# Antibody replacements at the surface of a DUF3806 protein

The target is a DUF3806 domain-containing protein from Bacillota.

Target sequence: MNIKETIDFCISSAIKLGREVYNENLDFSDESIQTVKEILDGYHERYLHPENDNGLIKNRVNTYAHVFGIYVGEVLIRKSGGSYAWKDTEYGIVLAKDEKNIINPVGKASKQIVNGVEGGDDIKSFFDVATAIIRGEFLS

Starting antibody Fv, numbered sequentially along its heavy (H:) and light (L:) chains: VH: QVQLVQSGAEVKKPGASVKVSCKASGYTFTSYFIHWVRQAPGQGLEWMGRISPKDGDTKYAPRLQDRVTMTRDTSTSTVYMELSSLRSEDTAVYYCARQNDLSLAYWGQGTTVTVSS VL: DVVMTQSPLSLPVTLGQPASISCKSSQSLFNEVSGIGINWFQQRPGQSPRRLIYEADVRDSGVPDRFSGSGSGTDFTLKISRVEAEDVGVYYCMQSWHDPYTFGQGTRLEIK

All structures and binding effects described here, however plausible, are computed rather than measured.

## The heavy-chain loops

The first variant makes the replacement H:D101E in CDR-H3, where the aspartate forms a salt bridge with target Arg46. It is superior by the score and becomes the current lead. Glutamate keeps the bridge and also packs against target Leu56, probably because its extra methylene adds reach and nonpolar surface.

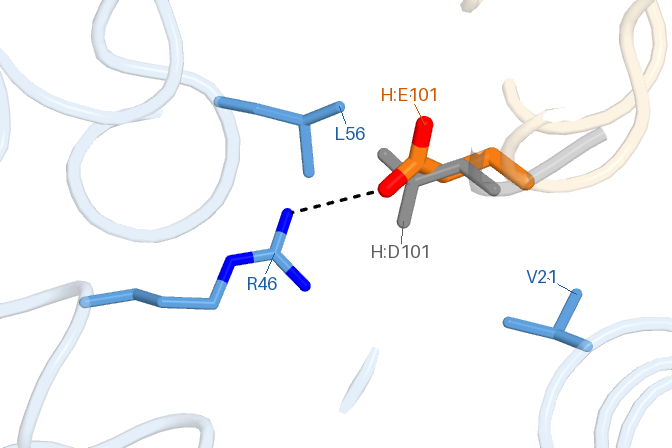
H:D101E, with the old side chain gray, the new one orange, and target Val21, Arg46 and Leu56 blue. The close-ups each come from a single predicted structure, whose polar contacts are dashed; the text goes by what most predictions agree on, which may be fewer bonds.

In H:F33Y/H:D55E/L:D57N, the outgoing phenylalanine rests against target Arg19 and Glu20, while the aspartates pair with Arg19 and Arg60, respectively. The combination is expected to hurt and is dropped. H:Tyr33 hydrogen-bonds to Arg19 and H:Glu55 keeps its bridge, but L:Asn57 offers Arg60 only a hydrogen bond. The lost charge pairing may contribute.

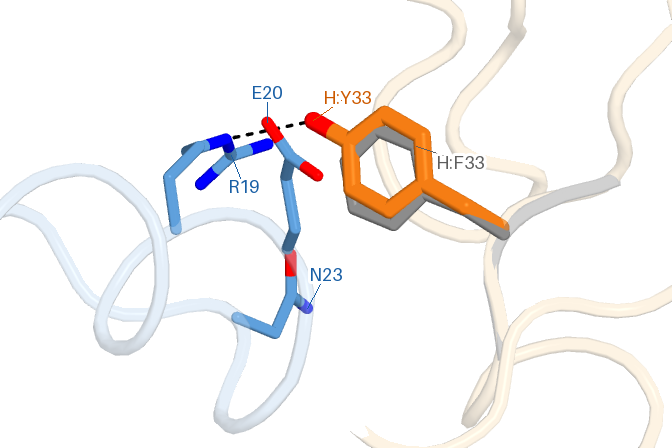
H:F33Y beside target Arg19, Glu20 and Asn23.

## Around target Leu56 and Arg60

H:D57Y/H:E101F/L:E55V replaces acids that bridge to target Arg19, Arg46 and Arg60, respectively; L:Glu55 also contacts target Leu56 and Tyr64. This variant is far inferior by the score, so the lead stands. The new side chains pack against Arg19, Arg46 and Leu56, but all three bridges disappear. Packing may be a poor substitute at one or more of these sites.

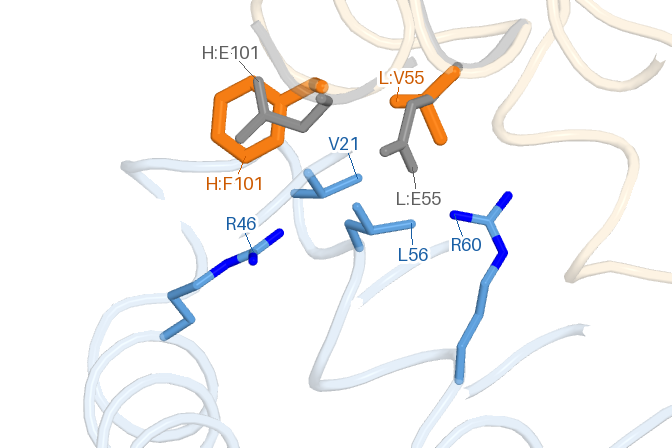
L:E55V and H:E101F near target Val21, Arg46, Leu56 and Arg60, with the old binder superimposed on the new pose.

Next comes L:V33H/L:E55V/L:D99V. L:Val33 touches target Phe9 and Val67, L:Glu55 bridges to Arg60, and L:Asp99 pairs with target Lys16 while lying close to the like-charged Glu20. These replacements are expected to help, and all enter the current lead. L:His33 makes a backbone hydrogen bond to target Thr63, L:Val55 packs against Leu56 and Arg60, and L:Val99 finds no lasting partner. Better packing and relief of repulsion are both possible reasons.

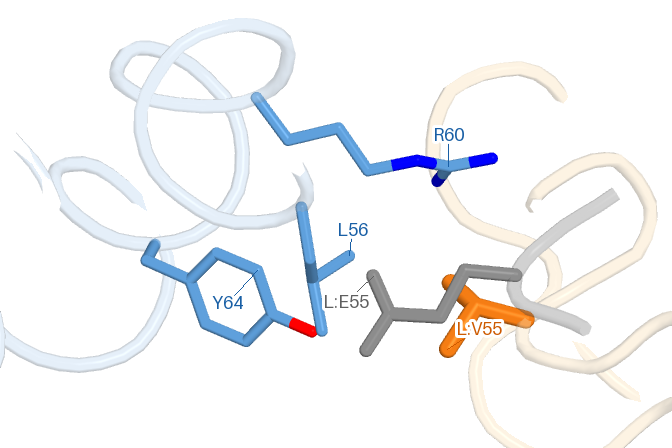
L:E55V with target Leu56, Arg60 and Tyr64.

The reversal L:V55E changes only the valine lying against target Leu56 and Arg60, whose backbone also hydrogen-bonds to Arg60. By the score it is far inferior, and valine stays. Glutamate regains its salt bridge and its hydrogen bond to Tyr64, but loses the packing and backbone bond with Arg60; contacts with target Lys16 vanish too. A compact nonpolar group may fit better here, since partly burying a charge can cost more than a salt bridge repays.

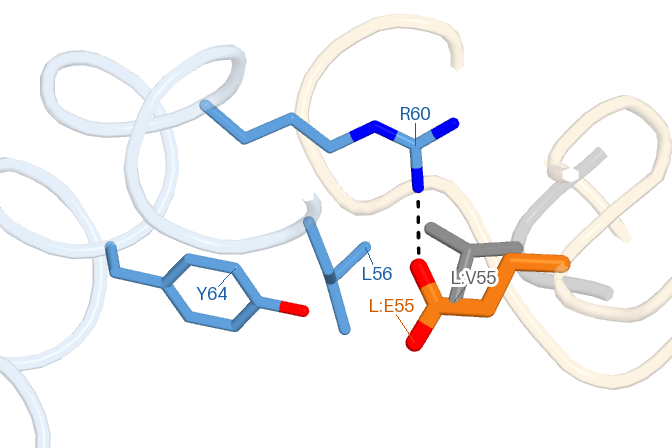
L:V55E with target Leu56, Arg60 and Tyr64.

## The target loops at Asn23 and Asn54

H:F33L removes the CDR-H1 ring that now contacts target Glu20 and Asn23. It is expected to hurt and is not kept. Leucine still packs against Glu20 but misses Asn23, and its side chain cannot hydrogen-bond in compensation, which may explain the decline.

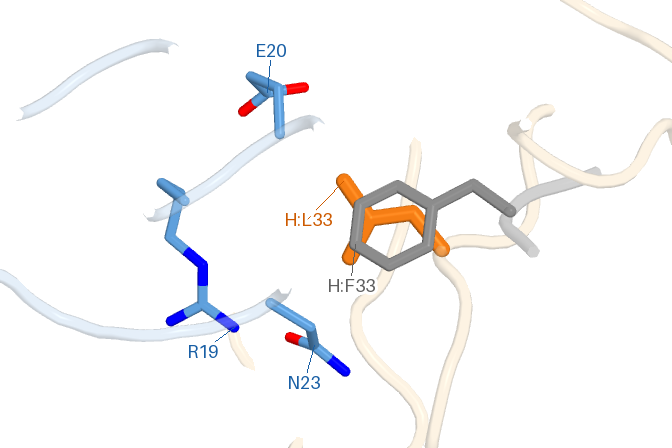
H:F33L near target Arg19, Glu20 and Asn23.

Before H:K54H/H:D57E/L:Y54N, the lysine grazes target Asn23, the aspartate pairs with Arg19, and the framework tyrosine hydrogen-bonds to target Asn54. The variant proves far inferior to the current lead by the score. Histidine packs against Asn23 and glutamate preserves the bridge, but the new asparagine only brushes target Leu56. Losing the tyrosine's reach may matter, as may the loss of Asn23 contacts from H:Phe33 and H:Ser52.

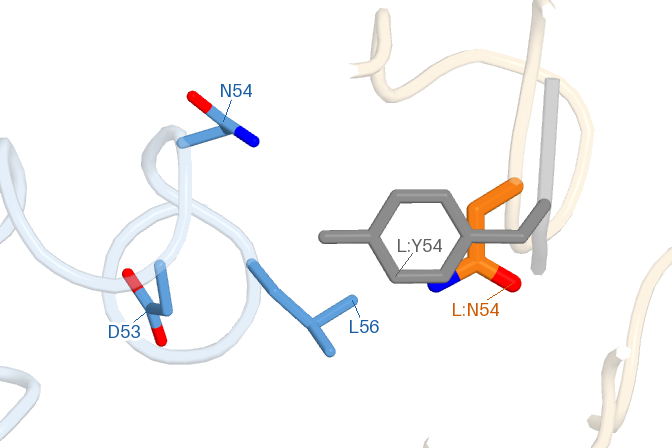
L:Y54N beside target Asp53, Asn54 and Leu56.

H:E101I/L:V55L/L:D60F alters the glutamate paired with target Arg46, the valine against Leu56 and Arg60, and an aspartate at the edge of Asn54. It is expected to hurt greatly and is discarded. No reliable pose emerges, so contacts cannot explain the result.

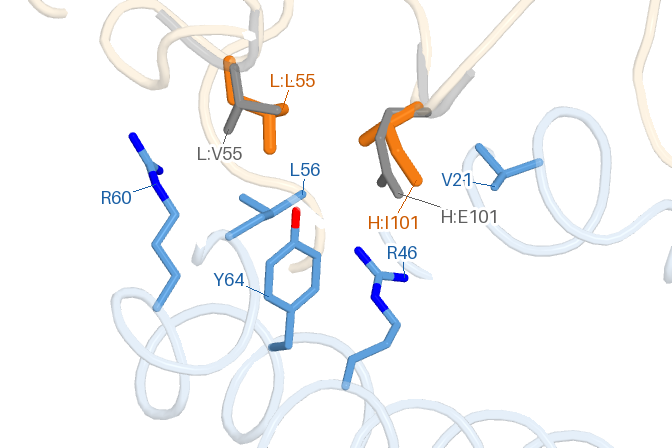
H:E101I and L:V55L overlaid on the earlier design's pose, with target Val21, Arg46, Leu56, Arg60 and Tyr64.

L:S61M lengthens a CDR-L2 serine that scarcely reaches target Asn54. The result is inferior by the score, so serine remains. Methionine packs against Asn54 and the L:Arg59 backbone bonds to it, but L:Tyr54 loses its own hydrogen bond there. The added bulk may disturb a more favorable polar arrangement.

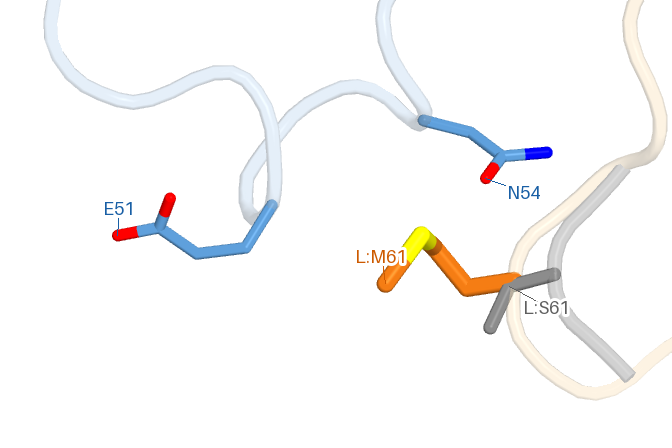
L:S61M near target Glu51 and Asn54.

L:F30D/L:G35N/L:Y54F replaces a ring against target Phe9, a glycine just touching Arg60, and the tyrosine bonded to Asn54. Together they are expected to hurt, leaving the lead unchanged. All three new residues make only glancing contact. Lost aromatic packing and the missing tyrosine hydroxyl are both plausible costs.

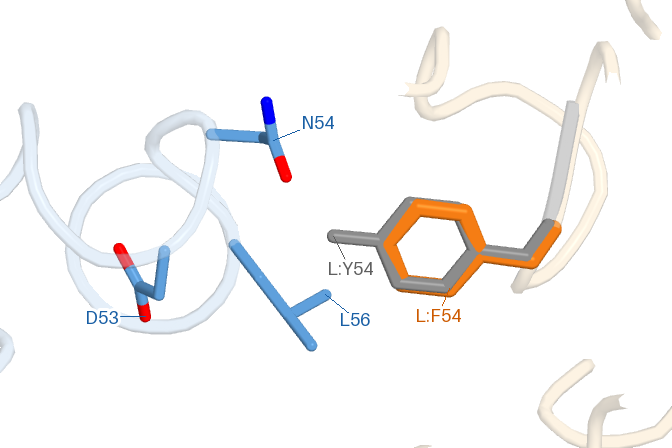
L:Y54F beside target Asp53, Asn54 and Leu56.

## CDR-L1 and the target helices

In H:F33N/L:H33I/L:A56L, the old phenylalanine contacts target Glu20 and Asn23, the histidine has a backbone bond to Thr63, and the alanine has no steady partner. This variant is superior by the score and takes over as the current lead. H:Asn33 hydrogen-bonds to the Glu20 backbone, L:Ile33 packs against target Phe9 and Val67, and L:Leu56 skims Arg60. The new bond may offset the missing ring, while isoleucine seems suited to the nonpolar patch, though neither effect is isolated.

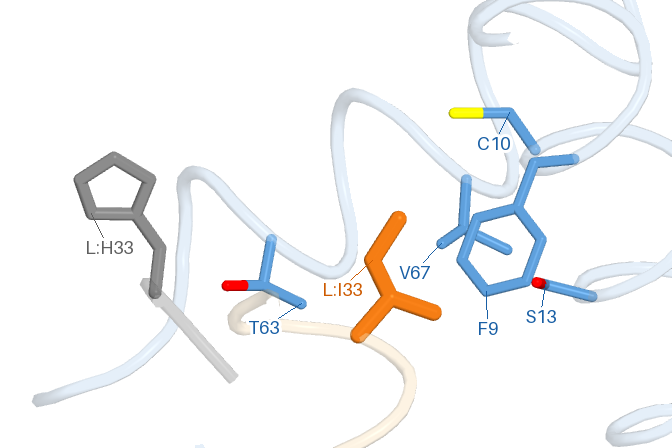
L:H33I with target Phe9, Cys10, Ser13, Thr63 and Val67, the old binder superimposed on the new pose.

H:D55K/L:E32P/L:I36V changes an aspartate bridged to target Arg19, a glutamate hydrogen-bonded to Thr63, and an isoleucine against Tyr64. The set is expected to hurt and is left behind. None of the new residues holds a steady contact, although H:Asp57 picks up a bridge to Arg19. Lysine probably has an unsuitable charge, proline lacks a polar side chain, and valine may be too short.

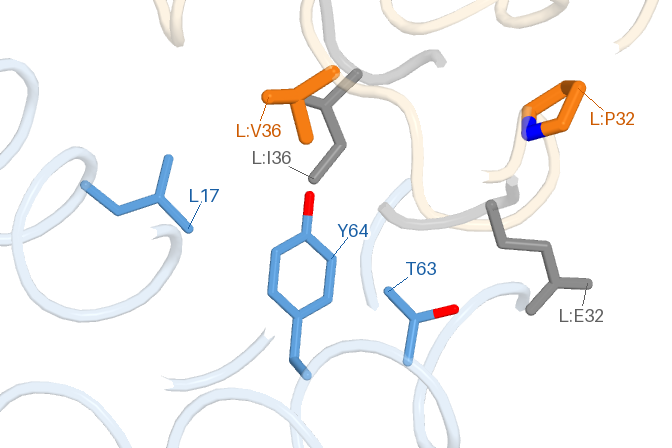
L:E32P and L:I36V near target Leu17, Thr63 and Tyr64.

## CDR-H2 and CDR-L2

H:R50F/L:D57S/L:S61P involves an arginine paired with target Glu20 but near the like-charged Arg19, an aspartate paired with Arg60, and a serine bonded to Asn54. It is far inferior by the score and is not adopted. Phenylalanine packs against Glu20, the new serine hardly meets Arg60, and proline has no stable contact. The lost polar interactions likely outweigh any relief of repulsion.

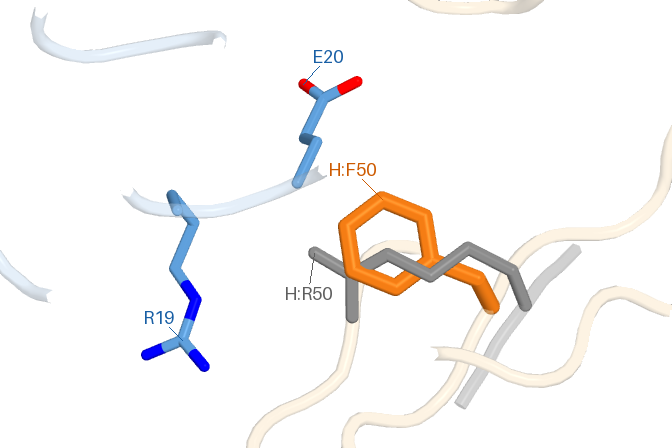
H:R50F with target Arg19 and Glu20.

With L:L56Q/L:V58S/L:Y101K, the departing leucine skims target Arg60, the valine packs against Asn54, and the tyrosine has no persistent contact. The variant is expected to hurt greatly, and the lead holds. Glutamine and lysine find no steady partners, and serine only grazes target Leu56 and Arg60. Losing both the valine's packing and the L:Tyr54 bond at Asn54 may contribute, though the contacts do not clearly explain so large a drop.

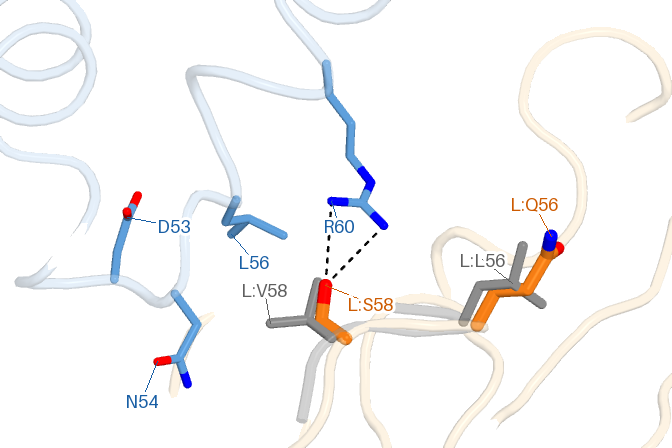
L:V58S and L:L56Q near target Asp53, Asn54, Leu56 and Arg60.

## The whole interface

The best design carries H:F33N/H:D101E/L:V33I/L:E55V/L:A56L/L:D99V. It is far superior to the start by the score, and its interface is predicted with confidence.

Final sequence: VH: QVQLVQSGAEVKKPGASVKVSCKASGYTFTSYNIHWVRQAPGQGLEWMGRISPKDGDTKYAPRLQDRVTMTRDTSTSTVYMELSSLRSEDTAVYYCARQNELSLAYWGQGTTVTVSS VL: DVVMTQSPLSLPVTLGQPASISCKSSQSLFNEISGIGINWFQQRPGQSPRRLIYVLDVRDSGVPDRFSGSGSGTDFTLKISRVEAEDVGVYYCMQSWHVPYTFGQGTRLEIK

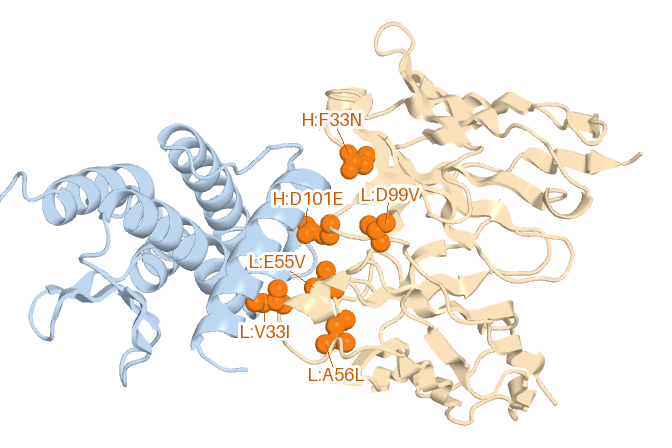
The final complex, with the target pale blue, the binder pale orange, and side chains that differ from the start as orange spheres.

The predictions favor a binder that matches the target's charges: acids at H:55, H:101 and L:57 for Arg19, Arg46 and Arg60, and H:Arg50 for Glu20. They also favor nonpolar packing, with L:Val55 against target Leu56 and Arg60, L:Ile33 against Phe9 and Val67, and L:Ile36 against Tyr64. H:Asn33 supplies a bond to the target backbone, while L:Tyr54, L:Val58 and a small, polar L:Ser61 surround target Asn54. H:Leu102 and L:Trp97 add further packing but are never varied.

Single replacements support H:Glu101, L:Val55 and L:Ser61; the other preferences rest on grouped changes. The predictions argue against glutamate at L:55, methionine at L:61, leucine at H:33, and removing several salt bridges at once. They also favor preserving the hydrogen bond from L:Tyr54 to target Asn54, since every variant seen to lose it is inferior by the score.